Client: The target is a class I SAM-dependent methyltransferase from Bacillales: MSFYQDLSTYYDQIFPLNQTAYTFLSQYFHEGNSVLDMGAGTGNMAIALAEKGLNVTASEPEETMAESIKKKAKSKGLLLSVHTKAMEEIDKFQEYFDGILCIGNTLPHLSDLEGVEKYLQKCYIKLKPNGTIILQQVNYDRVLSKNDFSFPAIEKEDFTFLRHYEKKDEHLLFTSSLTINGETTENTIPLYPVTSHQLILILKKVGFQVVDVYRNFKGESYSTESPALVTVAKKL

The starting nanobody is: QLQLVESGGGLVQAGGSLRLSCTASGSYRFMGWFRQGPGKEREFVAYISSSSGSTYYADSVKGRFTISRDNAKNTLYLQMNSLKSEDTAVYYCAAIAPGAFGFLVWGKGTRVTVSS

This is the structural model for those sequences.
């Protein structure tokens, strides 16, 4: 309870708008294009894309964060469609999209590889012809090969945010801790560490063509040493 | 919102069996059991994934406990066999709901007492 209340309060300080990501994502879409931001968090990217003139739908299953999106959009005078559908429910949207964004390490929150495949199949169906899916996650090729299970601490004037992994079976137990005025709350969940090979294989199997991978939102070449895995796939 | 209701706790003799149930009202990615023995910290027992149905167990219960689910009833079960006195605890149902970071939701717990 208190971890999620605290997280939603400090979320925008922990994960501010990534301007490099915004620039990268913007190049794939034109004003009026319909874009779904799946796993939108508190909506920073969805709002920025809507301000650019995209027809954005933001979906975030956690109600407190979804409400934060609504409040921020209202304060900016933006019409932004906000939903609480999880990735597994993407087929329940009535509209079809020019783009689907699944960034901020959202995809690994699915339970296993079967769940990942089912989700990406549904994404393929919900994309218009010539539509684009853009995914961003931690590079688990690096994490698993190097046992790189720690994150740099995020330390601000009024809070500290720490993260680490612990390997268990096919999953990484992901622990986040938030310390505010000397009081610490924690959350631990299993993430499925989707590798680059698994992701590319599934995307091609599902029907996506033109699958490109990058190390970051600067469009630089991907390698197993990369900090992230950014994947762009098209439905032709 | 996801809510969890446990049942099935009680008193049982060592070597006996007991079956716990947990009914979920909502979507989850994992569901499982934790327990807290007298004077101990809460510890992991078992969980099951929503997609594949894959099961995972703590070493202390492997071979004795079985986690399963009934999707039609949205109910999780823990079959506990060959019970030992050290299995005495409050057993909590837990689930991971969808969200930006996912989050644990806890039931209120059901007491299991294993008498020698």
């Amino acid at each position: 309870m208190s971890f999620y209340q605290d997280l939603s309060t400090y979320y925008d300080q922990i994960f501010p708008l990534n301007q490099t990501a915004y620039t990268f994502l913007s190049q794939y879409f034109h004003e009026g294009n319909s874009v779904l931001d799946m796993g939108a968090g508190t909506g920073n990217m969805a709002i920025a894309l809507a301000e650019k003139g995209l027809n954005v739908t933001a979906s975030e299953p956690e109600e407190t964060m979804a409400e934060s999106i609504k409040k921020k959009a209202k304060s900016k005078g933006l019409l932004l469609s906000v939903h609480t559908k999880a990735m597994e429910e993407i087929d329940k949207f009535q509209e079809y999209f020019d783009g689907i964004l699944c960034i901020g390490n959202t995809l690994p929150h699915l339970s296993d590889l079967e769940g990942v495949e089912k989700y990406l199949q549904k994404c393929y169906i919900k994309l218009k012809p010539n539509g684009t899916i853009i995914l961003q996650q931690v590079n688990y090729d690096r994490v698993l090969s190097k046992n790189d299970f720690s994150f740099p601490a995020i330390e601000k004037e009024d809070f500290t945010f720490l993260r680490h992994y612990e390997k268990k079976d096919e999953h990484l137990l992901f622990t986040s801790s938030l310390t505010i005025n000397g009081e610490t709350t924690e959350n631990t969940i299993p993430l499925y560490p989707v590798t680059s090979h698994q992701l590319i294989l599934i995307l091609k199997k599902v029907g996506f063509q033109v699958v490109d991978v990058y190390r970051n939102f600067k469009g630089e070449s991907y390698s197993t040493e990369s900090p992230a895995l950014v994947t762009v796939a098209k439905k032709l | 919102q996801l809510q969890l209701v446990e049942s099935g706790g009680g008193l049982v003799q060592a070597g006996g069996s007991l079956r716990l149930s947990c009914t979920a009202s909502g979507s989850y990615r994992f569901m499982g059991w934790f327990r807290q023995g007298p004077g101990k910290e809460r510890e992991f027992v078992a969980y099951i994934s929503s997609s594949s149905g894959s099961t995972y167990y703590a070493d202390s219960v492997k071979g004795r406990f079985t986690i399963s689910r009934d999707n039609a009833k949205n109910t999780l079960y823990l079959q506990m066999n060959s019970l030992k006195s050290e299995d005495t605890a409050v057993y909590y149902c837990a689930a991971i709901a969808p969200g930006a970071f996912g989050f644990l939701v806890w039931g209120k717990g059901t007491r299991v007492t294993v008498s020698s």

Consultant: Every structure here is predicted, and every binding outcome is inferred from those models rather than measured.

Client: The first candidate has arginine in place of binder Tyr56, numbering sequentially along each chain. The tyrosine rests against target Asp169 and His171. What happens?

Consultant: It ranks better and becomes the working design. Arg56 forms a salt bridge with target Glu170. This acidic loop may suit an aromatic ring poorly, so the gain could come from removing tyrosine as much as from adding charge.

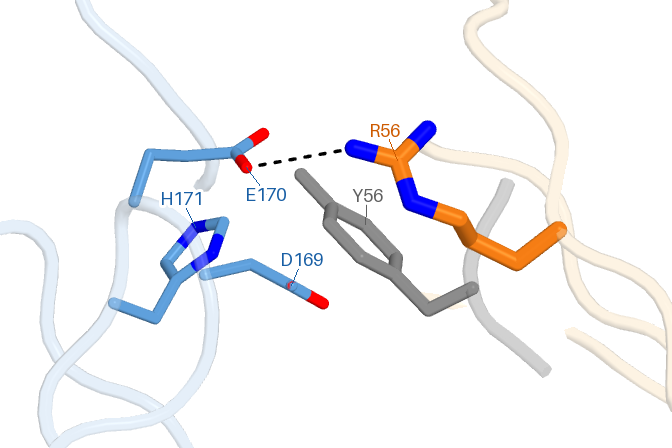
Arginine (orange) in place of Tyr56 (gray), with target Asp169, Glu170 and His171 (blue). In every panel, a dashed line is a polar contact in that particular model; some don't hold up in repeat predictions, and the text doesn't count them.

Client: What about tyrosine in place of binder Phe30, which lies against target Ser111, His171 and Pro190?

Consultant: The modelled interaction gets far weaker, and no reliable pose emerges. Only a hydroxyl is added, suggesting that this site has little tolerance for extra length or polarity.

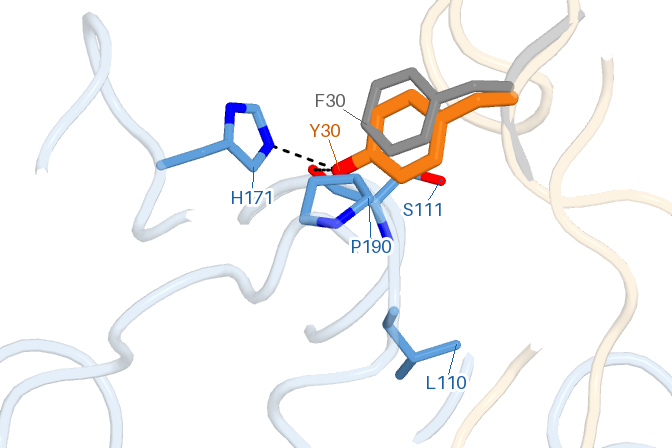
Tyrosine in place of Phe30, near target Ser111, His171 and Pro190.

Client: Binder Gly99 only grazes target Tyr4, Glu60, Pro61, Glu62 and His109. How does glutamine fare in its place?

Consultant: It ranks far worse, with no dependable placement. There may be no room for a side chain, or the loop may need glycine's unusual backbone angles.

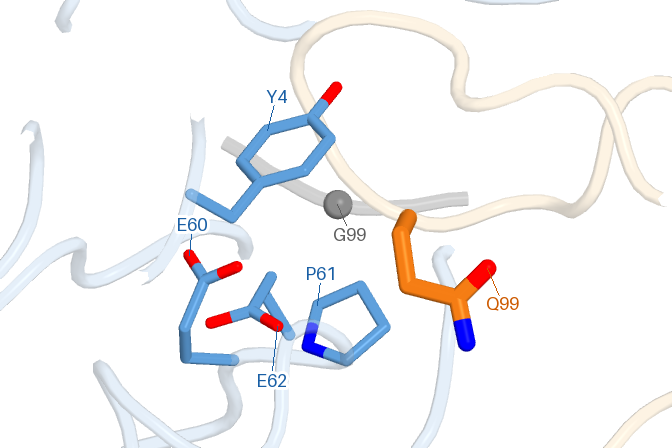
Glutamine in place of Gly99, near target Tyr4, Glu60, Pro61 and Glu62.

Client: And tryptophan in place of that same Gly99?

Consultant: Predicted binding is far weaker, and the pose is uncertain. With both polar and aromatic replacements disfavored, space or backbone shape is the likely constraint.

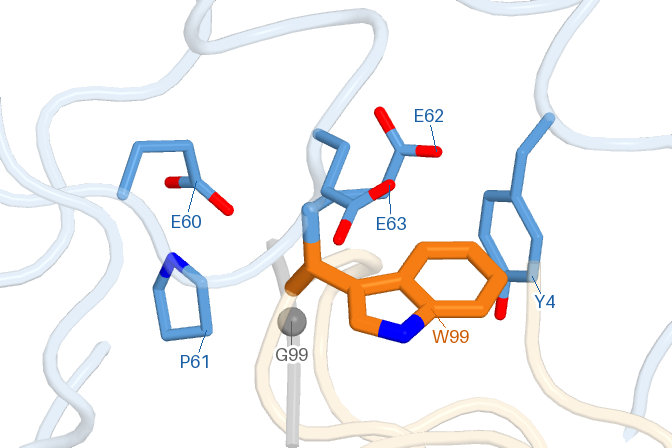
Tryptophan in place of Gly99, near target Tyr4 and Glu60 through Glu63.

Client: Binder Ala100 touches target Met65, and its backbone hydrogen-bonds to Tyr4, Glu60 and His109. What does glycine do in its place?

Consultant: It is predicted to impair binding greatly, leaving no convincing complex. Losing the methyl group probably removes packing and loosens a backbone that must hold its shape to make those bonds.

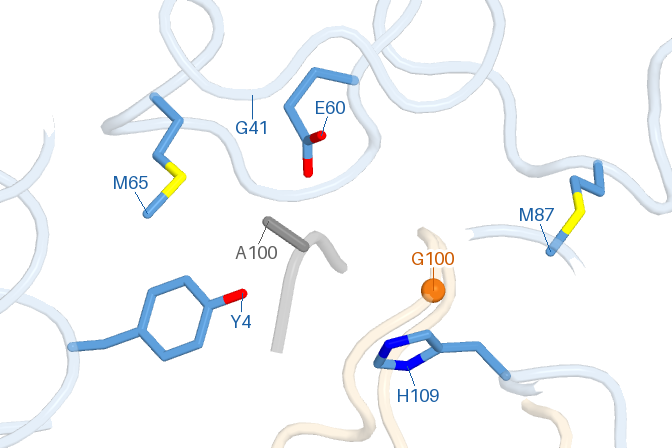
Glycine in place of Ala100, overlaid on the earlier pose, near target Tyr4, Glu60, Met65 and His109.

Client: How about leucine in place of binder Gly102, whose backbone hydrogen-bonds to target Tyr4 and Asn187?

Consultant: That candidate ranks far worse and has no trustworthy pose. A branched side chain may keep the backbone from approaching its partners.

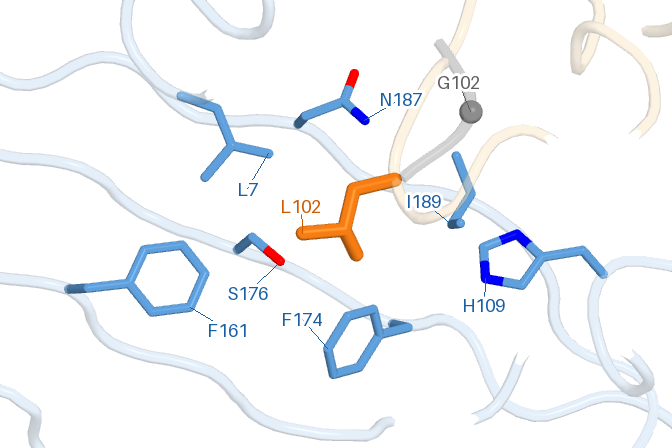
Leucine in place of Gly102, near target Leu7, Phe161, Phe174 and Asn187.

Client: Binder Arg56 has its salt bridge to target Glu170. What follows from glycine in its place?

Consultant: The ranking is about the same, and the working design keeps arginine. Gly56 makes no lasting contact, and binder Phe101 loses its backbone hydrogen bond to target Tyr4. The salt bridge seems dispensable, so the earlier gain may mostly reflect tyrosine's removal.

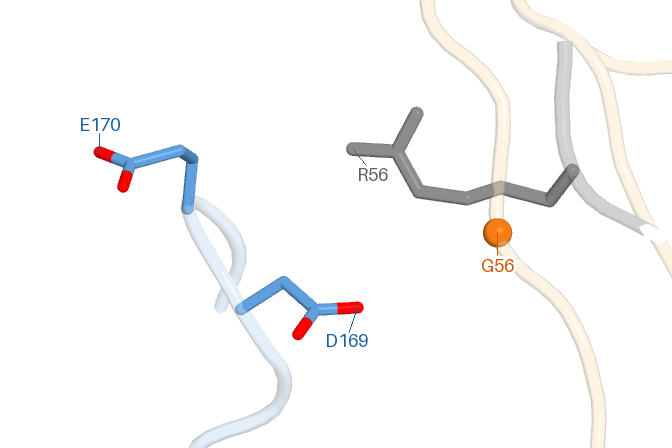
Glycine in place of Arg56, near target Asp169 and Glu170.

Client: Binder Arg29 forms a salt bridge with target Glu88, leans on His109, and hydrogen-bonds to His109's backbone and to Ser111. What about tryptophan in its place?

Consultant: It is predicted to bind far more weakly, without a clear pose. Tryptophan cannot pair charges with Glu88, and its rigid rings probably fit badly where a slender chain lies.

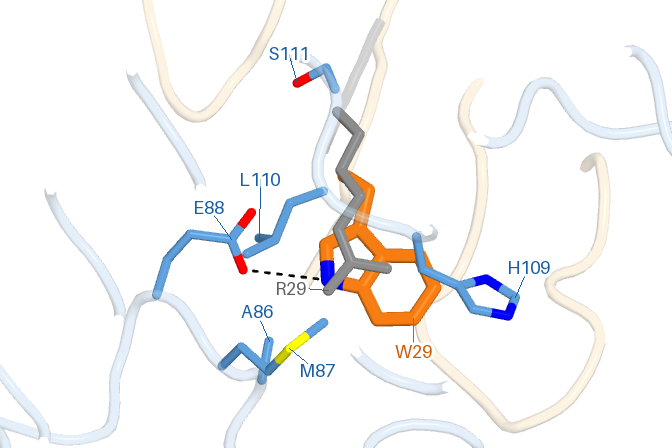
Tryptophan in place of Arg29, near target Glu88, His109 and Ser111.

Client: And leucine in place of binder Ile96, which sits against Ile189 and Pro190 on a target strand?

Consultant: It ranks worse. Leu96 keeps Pro190 but loses Ile189, and binder Gly102 loses its backbone bond to target Asn187. Isoleucine's branch near the backbone may both fill this spot and position the loop.

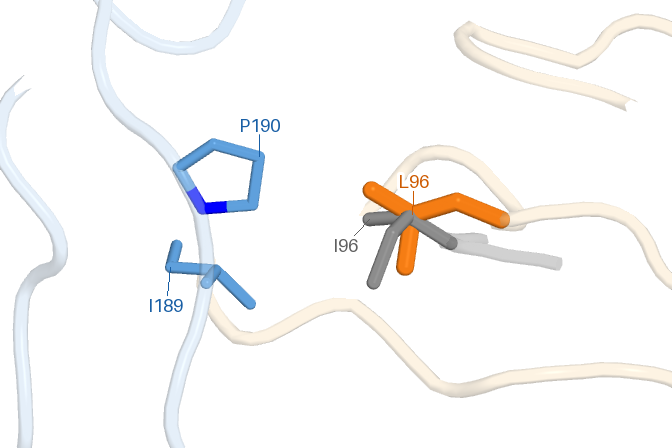
Leucine in place of Ile96, near target Ile189 and Pro190.

Client: Next come proline in place of binder Ala97 and leucine in place of Phe101. Ala97 has no stable contact. Phe101 nestles among target Tyr4, Leu7, Tyr11, Phe15, Phe161 and Phe174, with backbone bonds to Tyr4 and Asn187.

Consultant: Together they make the modelled interaction far weaker, and no reliable pose remains. The pair may distort the loop, but neither mutation can be blamed individually.

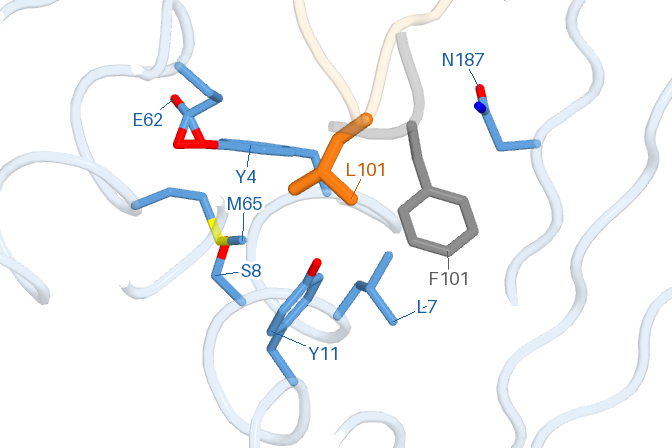
Leucine in place of Phe101, near target Tyr4, Leu7, Tyr11 and Asn187.

Client: What about leucine in place of Phe101, in that same aromatic cluster, with asparagine in place of binder Leu104, which just brushes target Asn187?

Consultant: This candidate is predicted to bind more tightly, and both mutations enter the working design. The pose shifts. Leu101 keeps the backbone bonds but packs only against Tyr4, while Asn104 has no persistent contact.

Binder Arg29 now touches target Leu110, binder Tyr47 reaches target Pro190, and binder Ser51's hydrogen bond to target Asp112 gives way to a backbone one. The Arg56 salt bridge disappears, as does binder Pro98's contact with target Pro61. The new seating may explain the gain, though neither mutation earns separate credit.

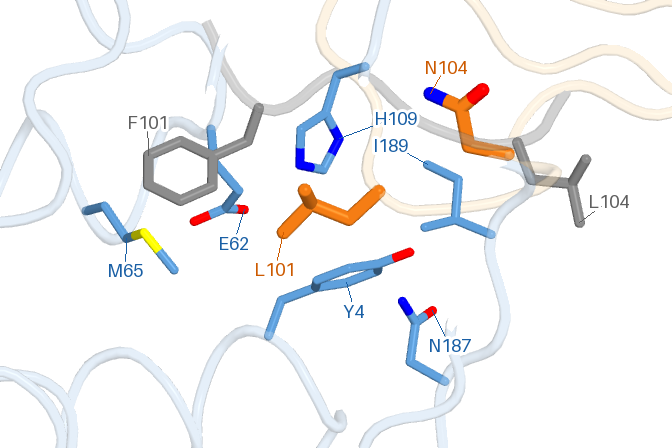
Leucine in place of Phe101 and asparagine in place of Leu104, with the old binder overlaid on the new pose, near target Tyr4 and Asn187.

Client: Binder Ser50 hydrogen-bonds to target Ser111. How does methionine do in its place?

Consultant: It ranks far worse, and its placement is unresolved. Methionine lacks the hydroxyl and is probably too large beside this target loop.

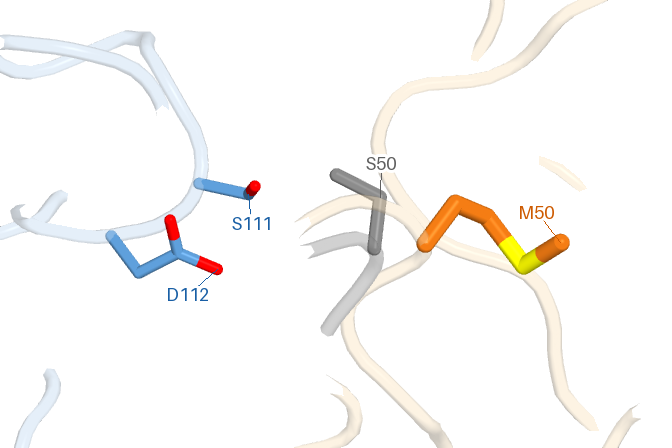
Methionine in place of Ser50, near target Ser111 and Asp112.

Client: And proline in place of binder Ala97 by itself, where alanine still has no regular target partner?

Consultant: The modelled interaction gets stronger, so the working design takes Pro97. It has no steady partner either, so contacts don't explain the gain. Proline may stiffen the loop in a useful shape. This design differs from the earlier proline and leucine candidate only by Asn104, suggesting that the pair's effect depends on position 104.

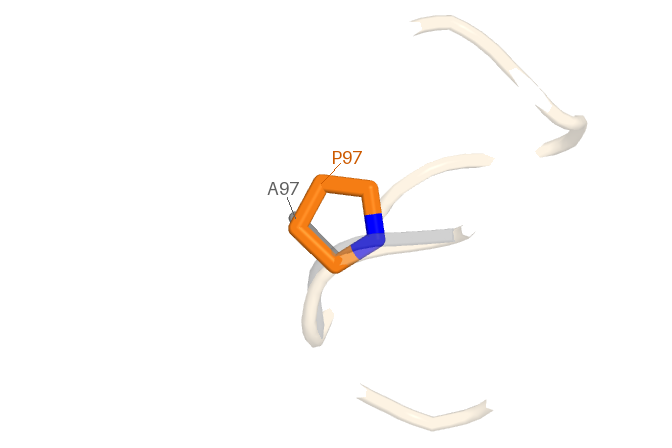
Proline in place of Ala97, with no target residue close enough to draw.

Client: What does arginine do in place of binder Ser50, the hydrogen-bond partner of target Ser111?

Consultant: It is predicted to impair binding severely. Arg50 finds no lasting contact. Binder Arg29 loses its backbone bond to Ser111, Ser49 its packing there, and Ser51 its backbone bond to target Asp112. As with methionine, bulk is the likely problem.

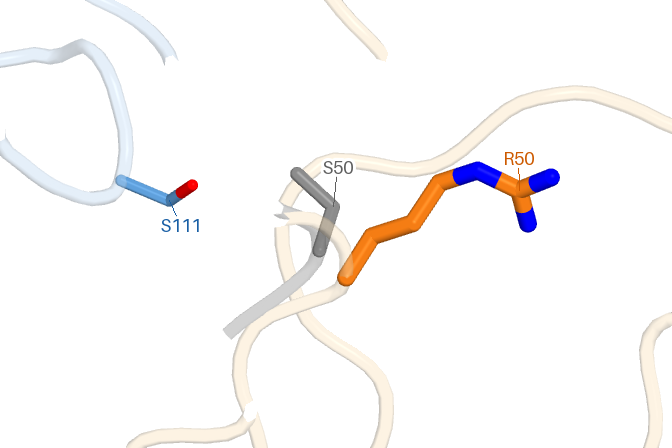
Arginine in place of Ser50, near target Ser111.

Client: Consider leucine in place of binder Ser49 with tyrosine in place of Leu101. Ser49 touches target Ser111 and hydrogen-bonds to Asp112. Leu101 rests on target Tyr4, with backbone bonds to it and Asn187.

Consultant: The pair ranks far worse. Leu49 touches target Ser111, Asp112 and His171 but loses the hydrogen bond. Tyr101 contacts target Tyr4, Glu62 and His109 and hydrogen-bonds to Glu60, keeping its backbone bond only to Asn187.

Binder Arg56 gains target Asp169 and the Glu170 salt bridge, but binder Arg29 and Ser50 lose their bonds to Ser111, and Arg29 leaves target Leu110. The added contacts apparently cannot offset the broken hydrogen bonds, although each mutation's share is unknown.

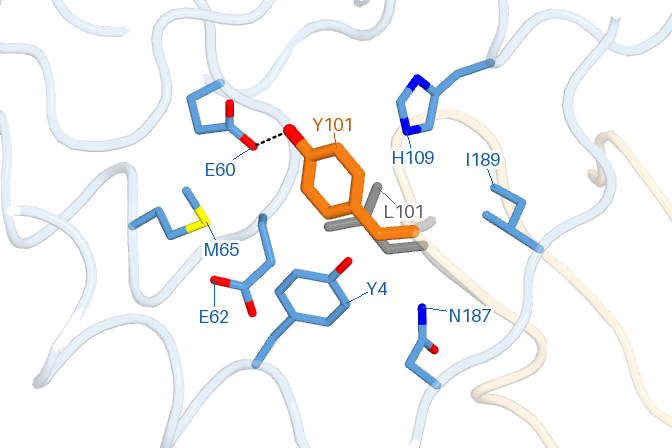
Tyrosine in place of Leu101, near target Tyr4, Glu60, Glu62, His109 and Asn187.

Client: How about tyrosine in place of both binder Arg29 and Arg56? Arg29 engages target Glu88 and His109 through Ser111, while Arg56 now lies against target Lys168.

Consultant: Predicted binding is far weaker, with no credible pose. Losing Arg29's network is a plausible cause, given the tryptophan result, but Tyr56 may contribute too.

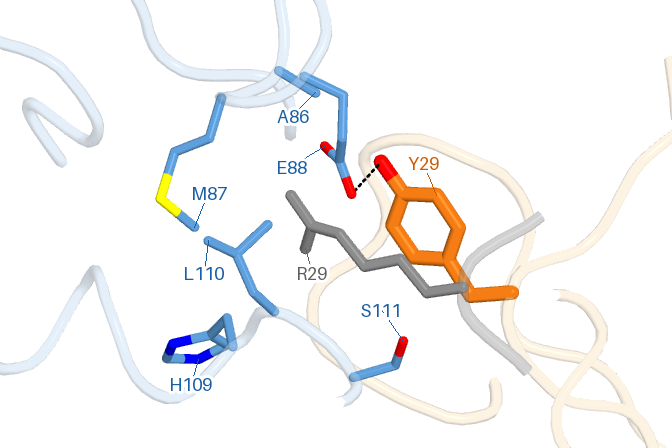
Tyrosine in place of Arg29, near target Glu88, His109, Leu110 and Ser111.

Client: And lysine in place of binder Phe30, still against target Ser111, His171 and Pro190?

Consultant: It ranks far worse and cannot be placed reliably. Like tyrosine, lysine brings a polar tip to a site that seems to prefer a plain nonpolar ring.

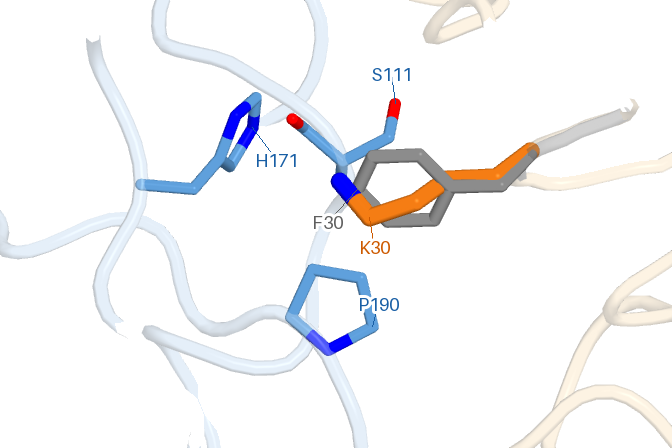
Lysine in place of Phe30, overlaid on the earlier pose, near target Ser111, His171 and Pro190.

Client: Which design is best overall?

Consultant: The one carrying Arg56, Pro97, Leu101 and Asn104. It ranks far better than the start, and its interface is confidently predicted: QLQLVESGGGLVQAGGSLRLSCTASGSYRFMGWFRQGPGKEREFVAYISSSSGSTRYADSVKGRFTISRDNAKNTLYLQMNSLKSEDTAVYYCAAIPPGALGFNVWGKGTRVTVSS

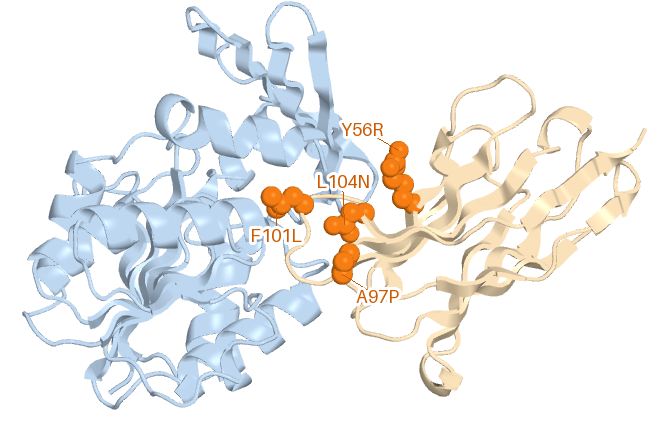
The final complex, with the target pale blue, the binder pale orange and the changed side chains as orange spheres.

Client: What does this target want from a binder?

Consultant: The predictions favor arginine at binder position 29 for target Glu88 and His109, and phenylalanine at 30 and isoleucine at 96 against target Pro190. They favor small hydrogen-bonding serines at 49 through 52 beside target Ser111 and Asp112.

In the binder's long loop, they favor keeping Gly99, Ala100 and Gly102, with Pro97 accompanied by Leu101 and Asn104, and Leu101's backbone bonded to target Tyr4 and Asn187. A salt bridge from position 56 appears optional. They disfavor bulk at 50, 99 and 102, glycine at 100, aromatic rings at 29 and polar groups at 30.